User: How can an antibody grip a site that mixes greasy side chains, backbone groups needing hydrogen bonds, and charges of both signs? The target is large ribosomal subunit protein uL23 from Syntrophus aciditrophicus.

Target: MTELHQIVKRMLVTEKSTLEKDEKNKYYFEVDRRANKIEIRKAVERLLKVTVDDVHVINIKGKKKRTGRIIGKRRDWKKAVVTLAQGNTIDIYHGV

Starting antibody Fv: VH: EVQLVESGGGVVQPGGSLRLSCAASGFTLSNSAMHWVRQAPGKGLEWVSVIGISGNDKYYADSVKGRFSISRDDSKNSLYLQMNSLRTEDTALYYCAKGLTITVFGFIITNMVIDVWGQGTTVTVSS VL: QSVLTQPPSASGTPGQRVTISCSGSSSDLARRRVNWYQQLPGTAPKLLIYSNDDRPSGVPDRFSGSKSGTSASLAISGLQSEDEADYYCAAVMAKNHLVFGGGTKLTVL

Structure prediction before any mutation:
């Protein structure tokens, strides 16, 4: 059983992240809150078959969420900004 | 079965033009980056060009930049190479090639790994 | 000229292990993924190894790849007569520019 999907949870795709992919070879992921940069690098390298130059992690505080009359707090989570080494270029398209 | 069949090669004088075609079958071209790679007689492989799945990301080897133009028509499942201002050093067998496609997190990821090659079409540039 | 250097030839006898090296002109290969292609005489190339050491379906496990520092290697164990071919390494050496090595002609004696 691979632990890779336990470390890297999903890829984040926004207008900003798409521009940074094209211009700076940077990719954004939601990652396990307890994962360190080394674990994130290894997971990304194995999942995408790439070499990573740099990993920057950002702890994101959960925002208050209002759904009708109910106010809750979303879970805190960790974002990773992953810079791929030069020569490791990937086109990313949302399926369908 | 995944297949790539090139056509449009021939003999042309220096300064001339040719358009190569590549017909794909057994897969949908729209999900793959596509390449041209050439091999001069008795020589090694030389990468020529790549086009991404959107059709907007086009890259060329320095030896052909400004003279060659890669394009794709996904409705015809076909790849093209327009070759202008041909030189004798462009003489080669030209391969159409499919890039490896990876599906991760519901996204299609393409890269510079070539996983399927055609048989090639011969271009000879001589006076 | 290629930025990826391979020996022009290699040889071995059936059953032996042969390695083919691939090195860059600079330290940049350490950060790049190396692929290997086999070209049998008179045929189109075929993907043999990608991403340094991954073997696509249908490639025998006697073919293996590795990378250490600025050098990559293709190893062929249990050498067979049908392995006689040209072998090319490849990597993306500049943004979206694929570079092939000069090729290695493997002779099975």
């Amino acid at each position: 059983m691979t632990e890779l999907h336990q470390i890297v949870k999903r890829m984040l795709v926004t207008e900003k992240s798409t521009l940074e992919k094209d211009e700076k070879n940077k990719y954004y992921f939601e990652v396990d809150r307890r994962a360190n940069k080394i674990e994130i690098r290894k997971a990304v390298e194995r999942l995408l078959k790439v070499t990573v130059d740099d990993v920057h992690v950002i702890n994101i505080k959960g925002k208050k969420k209002r759904t009708g009359r109910i106010i809750g707090k979303r879970r805190d989570w960790k974002k990773a900004v992953v810079t791929l080494a030069q020569g490791n270029t990937i086109d990313i398209y949302h399926g369908v | 079965e995944v297949q790539l069949v090139e056509s449009g090669g021939g003999v042309v004088q220096p300064g001339g033009s040719l358009r190569l075609s590549c017909a794909a079958s057994g897969f949908t071209l729209s999900n793959s980056a596509m390449h041209w790679v050439r091999q001069a007689p008795g020589k090694g492989l030389e990468w020529v060009s790549v086009i991404g799945i959107s059709g907007n990301d086009k890259y060329y080897a320095d030896s052909v930049k400004g003279r060659f133009s890669i394009s794709r028509d996904d409705s015809k499942n076909s790849l093209y190479l327009q070759m202008n201002s041909l030189r004798t050093e462009d003489t080669a067998l030209y391969y159409c090639a499919k890039g490896l496609t990876i599906t991760v997190f519901g996204f299609i990821i393409t890269n510079m790994v070539i996983d399927v090659w055609g048989q090639g079409t011969t271009v000879t540039v001589s006076s | 000229q290629s930025v990826l250097t391979q020996p022009p030839s290699a040889s071995g006898t059936p059953g032996q292990r042969v390695t083919i090296s691939c090195s860059g002109s600079s330290s940049d290969l350490a950060r790049r993924r190396v692929n290997w292609y086999q070209q049998l005489p008179g045929t189109a190339p075929k993907l043999l190894i990608y991403s340094n050491d991954d073997r696509p379906s249908g490639v025998p496990d006697r073919f293996s790849g590795s990378k250490s520092g600025t050098s990559a290697s293709l190893a062929i164990s249990g050498l067979q007569s049908e392995d006689e071919a040209d072998y090319y390494c490849a990597a993306v050496m500049a943004k979206n520019h694929l570079v092939f090595g000069g090729g290695t002609k493997l002779t099975v004696l």

Expert: It must cover the nonpolar surface while giving buried polar groups new partners in place of water. All structures and outcomes here are computed, not measured. Numbering is sequential along each chain; antibody residues carry VH or VL, and all others belong to the target.

User: What does the first trial, VH Phe107→Thr + VL Arg32→Asp + VL Arg33→Gly + VL Ser51→Glu, do?

Expert: It ranks far worse than the start, with no reliable pose. Originally, VH Phe107 in CDR-H3 lies against Val13, Ile92, Tyr93 and His94, while VL Arg33 hydrogen-bonds to Thr51 and the Val50 backbone. Losing those large side chains plausibly hurts, but no single mutation can be blamed.

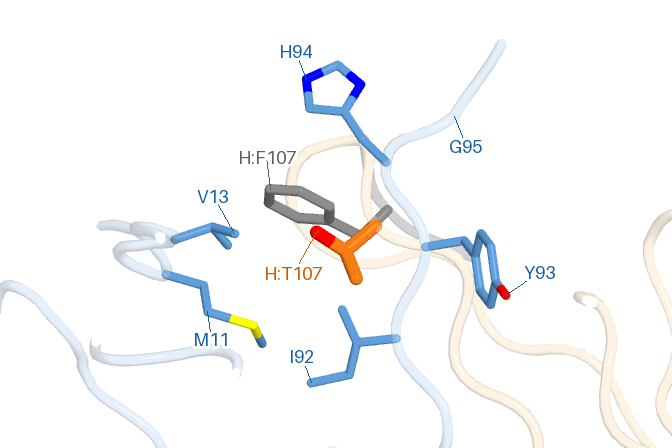
VH Phe107→Thr is overlaid on the earlier pose near Val13, Ile92 and Tyr93, with the old side chain gray, the new orange and target residues blue. Dashes in these pictures mark polar contacts in a single prediction; some don't hold up in repeat predictions, and the text doesn't count them.

User: And VH Asp57→Asn + VH Thr103→Val + VH Ile108→Leu + VL Asn52→Asp?

Expert: The modelled interface improves, making this the best design so far. VH Asn57 removes a negative charge near Asp91, and VH Val103 gains packing against Tyr93. VH Leu108 touches Asp91 and Tyr93, its backbone hydrogen bond moving from Tyr93 to Asp91. VL Asp52 makes no lasting contact. Less repulsion and better packing may both contribute.

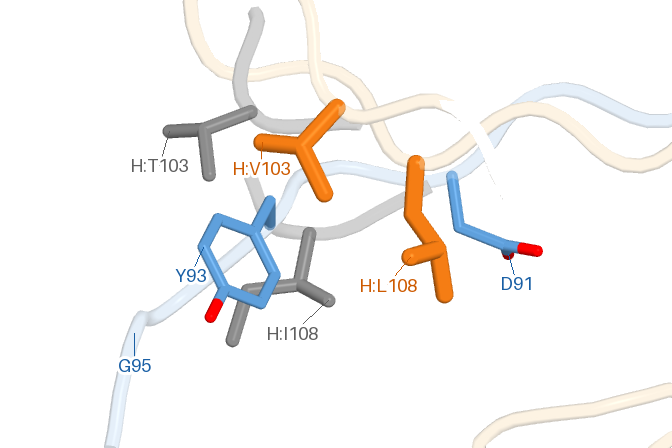
VH Ile108→Leu + VH Thr103→Val are shown with Asp91, Tyr93 and Gly95.

User: What about VL Arg33→Tyr?

Expert: It is a predicted gain and carries forward. This CDR-L1 tyrosine gives up arginine's hydrogen bonds to Val50 and Thr51, keeps the bond to the Glu45 backbone, and rests against Glu45 as well as Lys49 and Val50. A neutral ring may fit better beside positive Lys49. Nearby, VL Arg32 gains a salt bridge to Asp53, although CDR-L3 loses hydrogen bonds to Gln86 and Gly87.

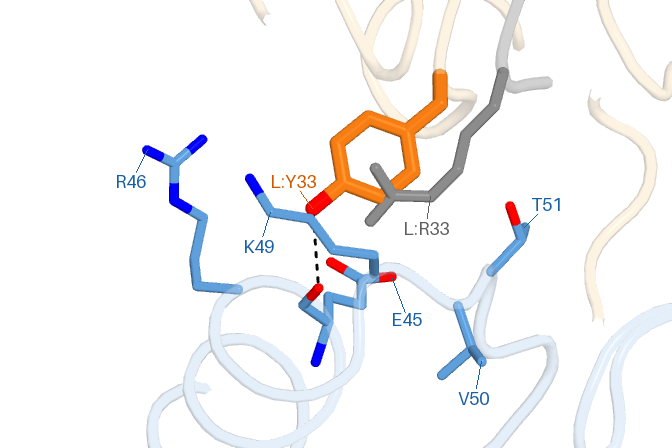
VL Arg33→Tyr is shown with Glu45, Lys49, Val50 and Thr51.

User: How does VH Tyr59→Lys + VH Ile102→Leu + VH Phe105→Leu + VH Thr110→Ala fare?

Expert: It ranks about the same and is not kept. The leucines preserve contact with Lys49 and Leu47, while VH Lys59 only grazes Gln86. VH Ala110 loses the side-chain hydrogen bond to Thr89 but keeps the backbone pairing, suggesting the hydroxyl is dispensable in this combination.

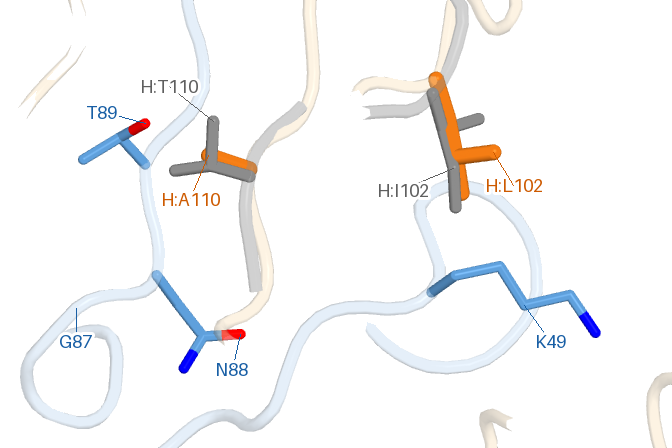
VH Thr110→Ala + VH Ile102→Leu appear with Lys49 and Thr89.

User: And VL Arg32→Lys?

Expert: This is expected to be a weaker binder. Arginine lies against Thr51 and pairs with Asp53, whereas lysine holds neither. The charge is unchanged, so arginine's reach and flat guanidinium group probably matter.

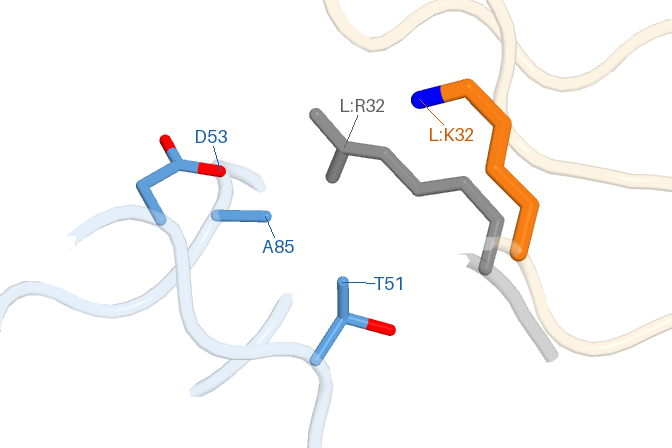
VL Arg32→Lys appears with Thr51, Asp53 and Ala85.

User: What follows from VH Ile109→Asp + VL His97→Phe?

Expert: A large predicted loss, with no dependable placement of the antibody. VH Ile109 sits against Leu48 and Ile90, where burying a carboxylate would likely be costly. VL His97 only brushes Gln86, but its replacement may contribute too.

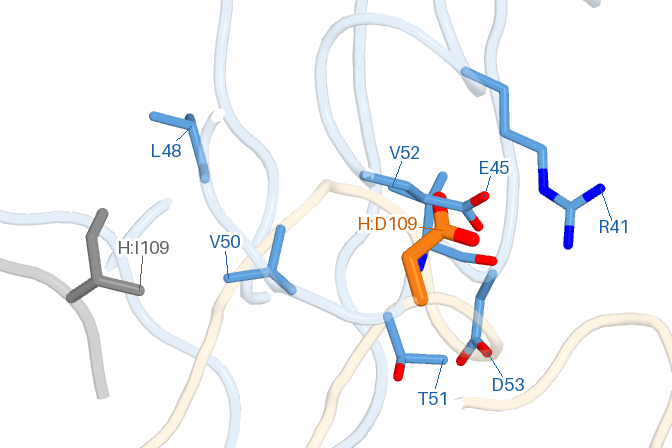
VH Ile109→Asp is overlaid on the earlier pose near Glu45, Leu48 and Val50.

User: How about VH Val104→Ala + VL Val92→Thr?

Expert: It ranks better and becomes the best design so far. VH Ala104 gives up marginal contact with Leu47 and Leu48, and VL Thr92 now just reaches Ala85 and Gln86. VH Phe105 gains packing against Leu48, while VH Ile109 loses Ile90. These small shifts do not clearly explain the gain.

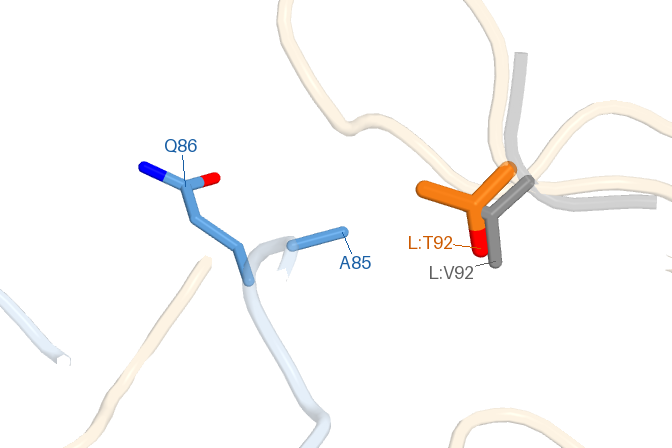
VL Val92→Thr is shown with Ala85 and Gln86.

User: What about VH Val103→Phe + VH Gly106→Ile + VL Arg31→Asp + VL Asn96→Tyr?

Expert: It ranks far worse, and the pose is uncertain. Beforehand, VH Val103 touches Tyr93, VH Gly106 pairs with that residue's backbone, and VL Asn96 meets Gln86. Added bulk may crowd these positions, masking any benefit of removing the positive VL Arg31 from beside Arg41.

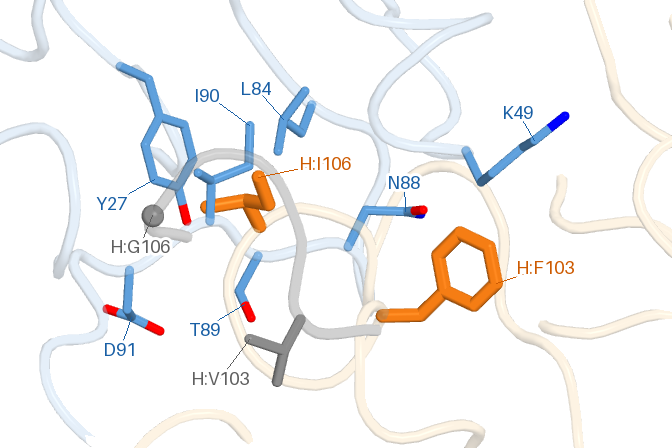
VH Gly106→Ile + VH Val103→Phe are overlaid on the earlier pose with Thr89, Ile90 and Asp91.

User: And VH Ile102→Arg + VH Asn111→Asp?

Expert: The modelled interface deteriorates. VH Arg102 trades packing against Lys49 for hydrogen bonds to the Leu48 and Lys49 backbones. VH Asp111 loses asparagine's bond to the Lys49 backbone, and VH Phe107 shifts from Ile92 to Phe29. The new bonds apparently fail to cover the losses.

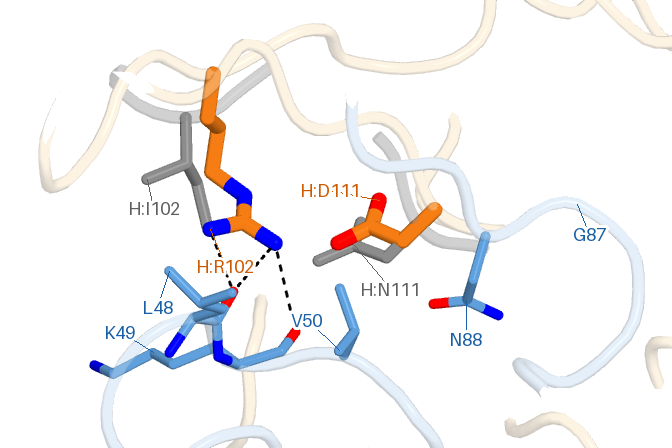
VH Ile102→Arg + VH Asn111→Asp appear with Leu48, Lys49 and Asn88.

User: What does VH Tyr59→Trp + VH Gly106→Phe + VH Leu108→Phe + VL Ser51→Ile give?

Expert: A large predicted loss. Backbone pairing with Asp91 and Tyr93 survives, VH Trp59 spreads from Gln86 onto Asn25, Gly87 and Thr89, and VL Ile51 settles against Lys49. However, VH Val103 leaves Tyr93, VH Phe107 leaves Leu48, and VL Asp54 loses its salt bridge to Lys49. The larger residues may displace contacts worth more than those they add.

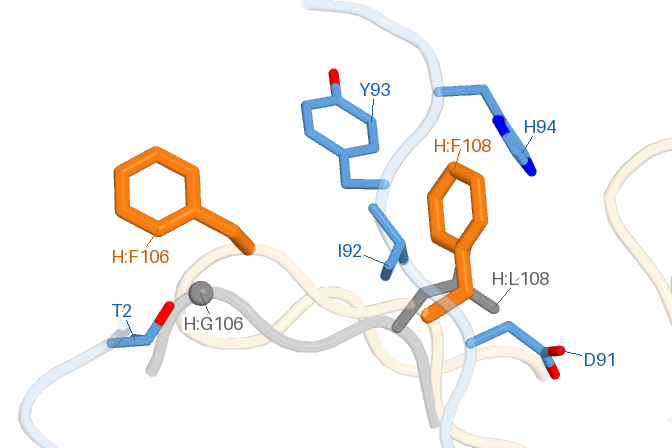
VH Leu108→Phe + VH Gly106→Phe appear with Asp91, Ile92 and Tyr93.

User: What happens with VL Tyr33→Arg?

Expert: The reversal ranks worse. Arginine still touches Lys49 but loses the packing against Glu45 and Val50 and the hydrogen bond to the Glu45 backbone. Single mutations in both directions thus favor tyrosine.

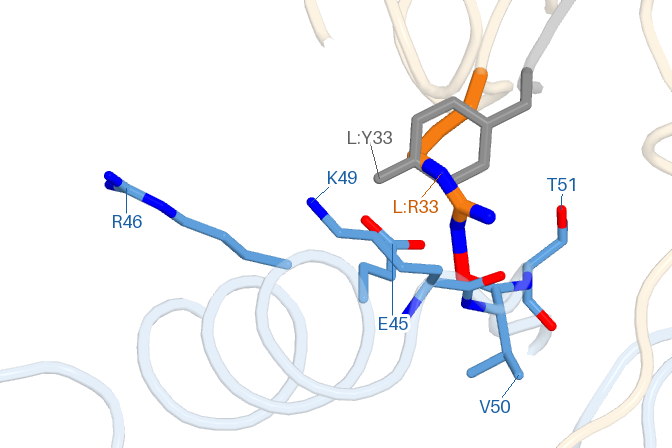
VL Tyr33→Arg is shown with Glu45, Lys49 and Val50.

User: And VL Asp54→Tyr?

Expert: Weaker binding is predicted. This CDR-L2 aspartate forms a salt bridge with Lys49, whereas tyrosine finds no stable partner. The lysine's charged tip seems better served by a carboxylate.

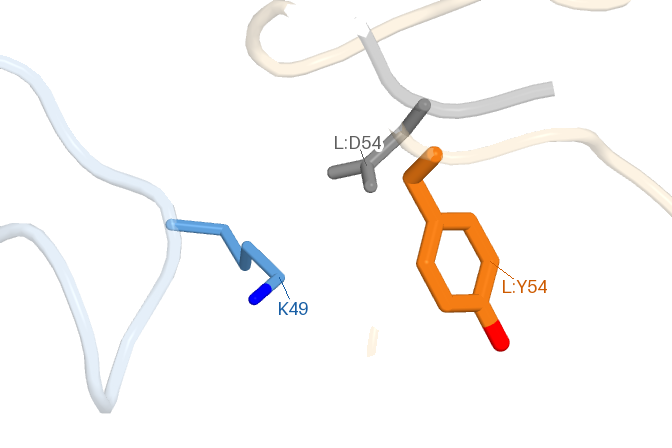
VL Asp54→Tyr is shown with Lys49.

User: How does VH Gly106→Glu fare?

Expert: It ranks far worse. The antibody adopts a different pose, with the glutamate against His5 and the backbone bond to Tyr93 gone. Glycine's small size or flexibility may suit this loop. Every replacement tried appears in a much poorer design, although phenylalanine keeps the bond and only glutamate is tested alone.

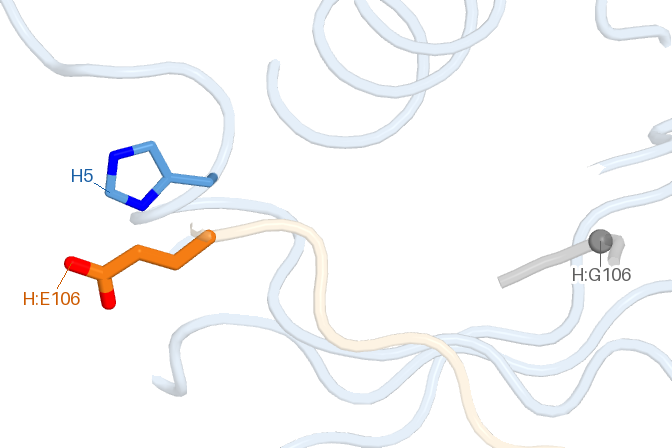
VH Gly106→Glu appears with His5, the old binder overlaid on the new pose.

User: What about VH Asn111→Asp by itself?

Expert: The predicted loss is large, and no trustworthy pose emerges. Asparagine's amide can donate a hydrogen bond to the Lys49 backbone, which a carboxylate cannot, and that probably matters. The milder loss alongside VH Ile102→Arg suggests that arginine partly compensates, through its charge or its own bonds to that backbone.

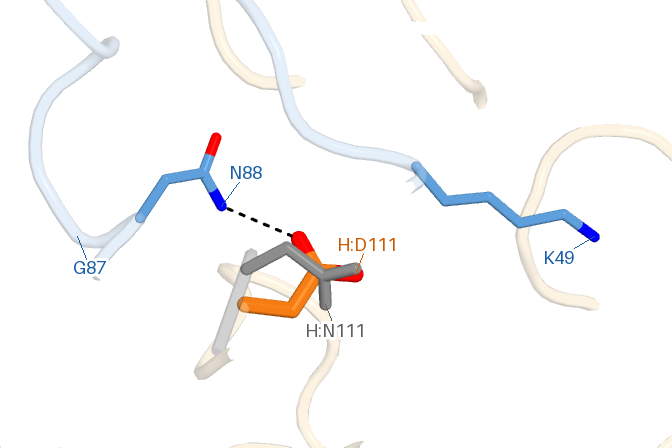
VH Asn111→Asp appears with Lys49, Gly87 and Asn88.

User: And VH Phe105→Met + VH Thr110→Gln?

Expert: That pair ranks worse. Phenylalanine spans Leu4, Leu47 and Leu48, while methionine reaches only Leu47. VH Gln110 keeps the backbone pairing with Thr89 but loses the side-chain bond. Reduced leucine coverage is a plausible cause: in the earlier, neutral trial with VH Leu105 and VH Ala110, the ring being replaced covers only Leu47.

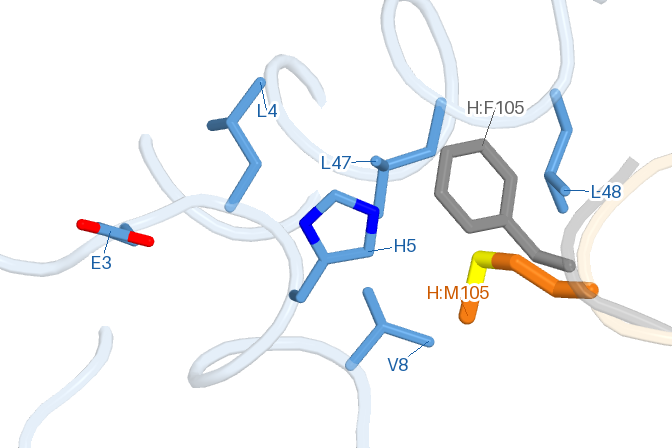
VH Phe105→Met is shown with Leu4, Leu47 and Leu48.

User: What does VH Tyr59→His + VH Val103→Trp + VH Asn111→Thr + VL Lys95→Ser do?

Expert: The modelled interface deteriorates sharply. VH His59 loses Gln86, VH Trp103 loses Tyr93, and VH Thr111 merely skims Asn88 instead of bonding to Lys49. VL position 95 has no persistent contact either way. The individual effects cannot be separated.

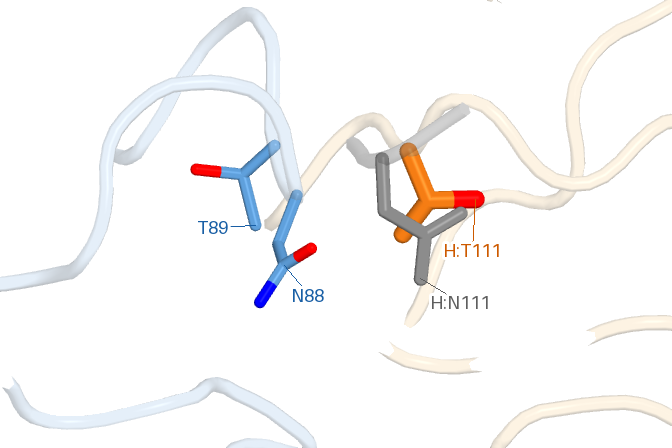
VH Asn111→Thr appears with Asn88 and Thr89, the old binder overlaid on the new pose.

User: And VH Asn111→Leu + VL Arg31→Gly?

Expert: This is expected to be a much weaker binder. VH Leu111 lies against Lys49 and Val50, but its side chain cannot hydrogen-bond, and VH Phe105 loses Leu4. VL Gly31 removes the like charge near Arg41, yet may also loosen its loop. Packing seems a poor substitute for the amide, though both mutations could contribute.

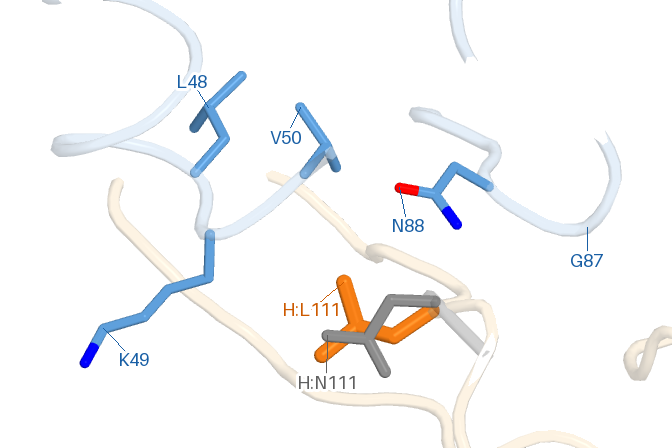
VH Asn111→Leu is shown with Leu48, Lys49 and Val50.

User: Which design is best overall?

Expert: The one carrying VH Asp57→Asn + VH Thr103→Val + VH Val104→Ala + VH Ile108→Leu + VL Arg33→Tyr + VL Asn52→Asp + VL Val92→Thr. It ranks far better than the start, with a confidently predicted interface.

Final design: VH: EVQLVESGGGVVQPGGSLRLSCAASGFTLSNSAMHWVRQAPGKGLEWVSVIGISGNNKYYADSVKGRFSISRDDSKNSLYLQMNSLRTEDTALYYCAKGLTIVAFGFLITNMVIDVWGQGTTVTVSS VL: QSVLTQPPSASGTPGQRVTISCSGSSSDLARRYVNWYQQLPGTAPKLLIYSDDDRPSGVPDRFSGSKSGTSASLAISGLQSEDEADYYCAATMAKNHLVFGGGTKLTVL

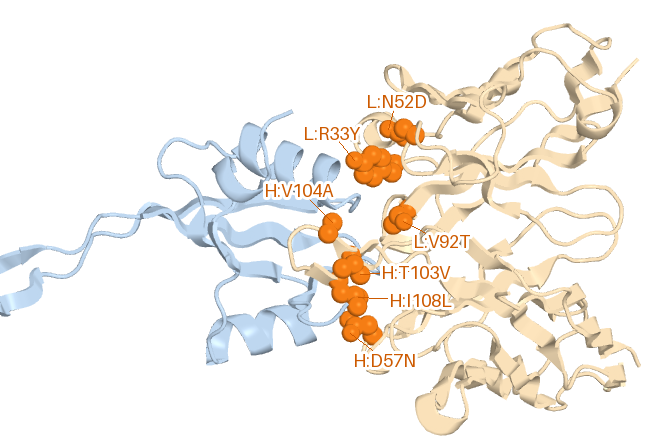
The whole final complex shows the target pale blue, the binder pale orange and side chains differing from the start as orange spheres.

User: So what does this target want from a binder?

Expert: The predictions favor a CDR-H3 that pairs its backbone with Tyr93, Asp91 and Thr89 through VH Gly106, VH Leu108 and VH Thr110. Hydrophobic side chains surround that pairing: VH Val103 against Tyr93, VH Phe105 over the leucine patch, VH Phe107 among Met11, Leu48, Ile90 and Ile92, and VH Ile109 on Leu48.

Around Lys49, they favor an amide at VH 111 for its backbone, a carboxylate at VL 54 for its charge, and tyrosine at VL 33 alongside it, with arginine at VL 32 reaching Asp53.

Single mutations argue against acids at VH 106 or VH 111, lysine at VL 32, arginine at VL 33 and tyrosine at VL 54. Combined mutations suggest, less firmly, avoiding negative charge near Asp91, bulk at VH 103 or VH 106, and polar replacements at VH 107 or VH 109.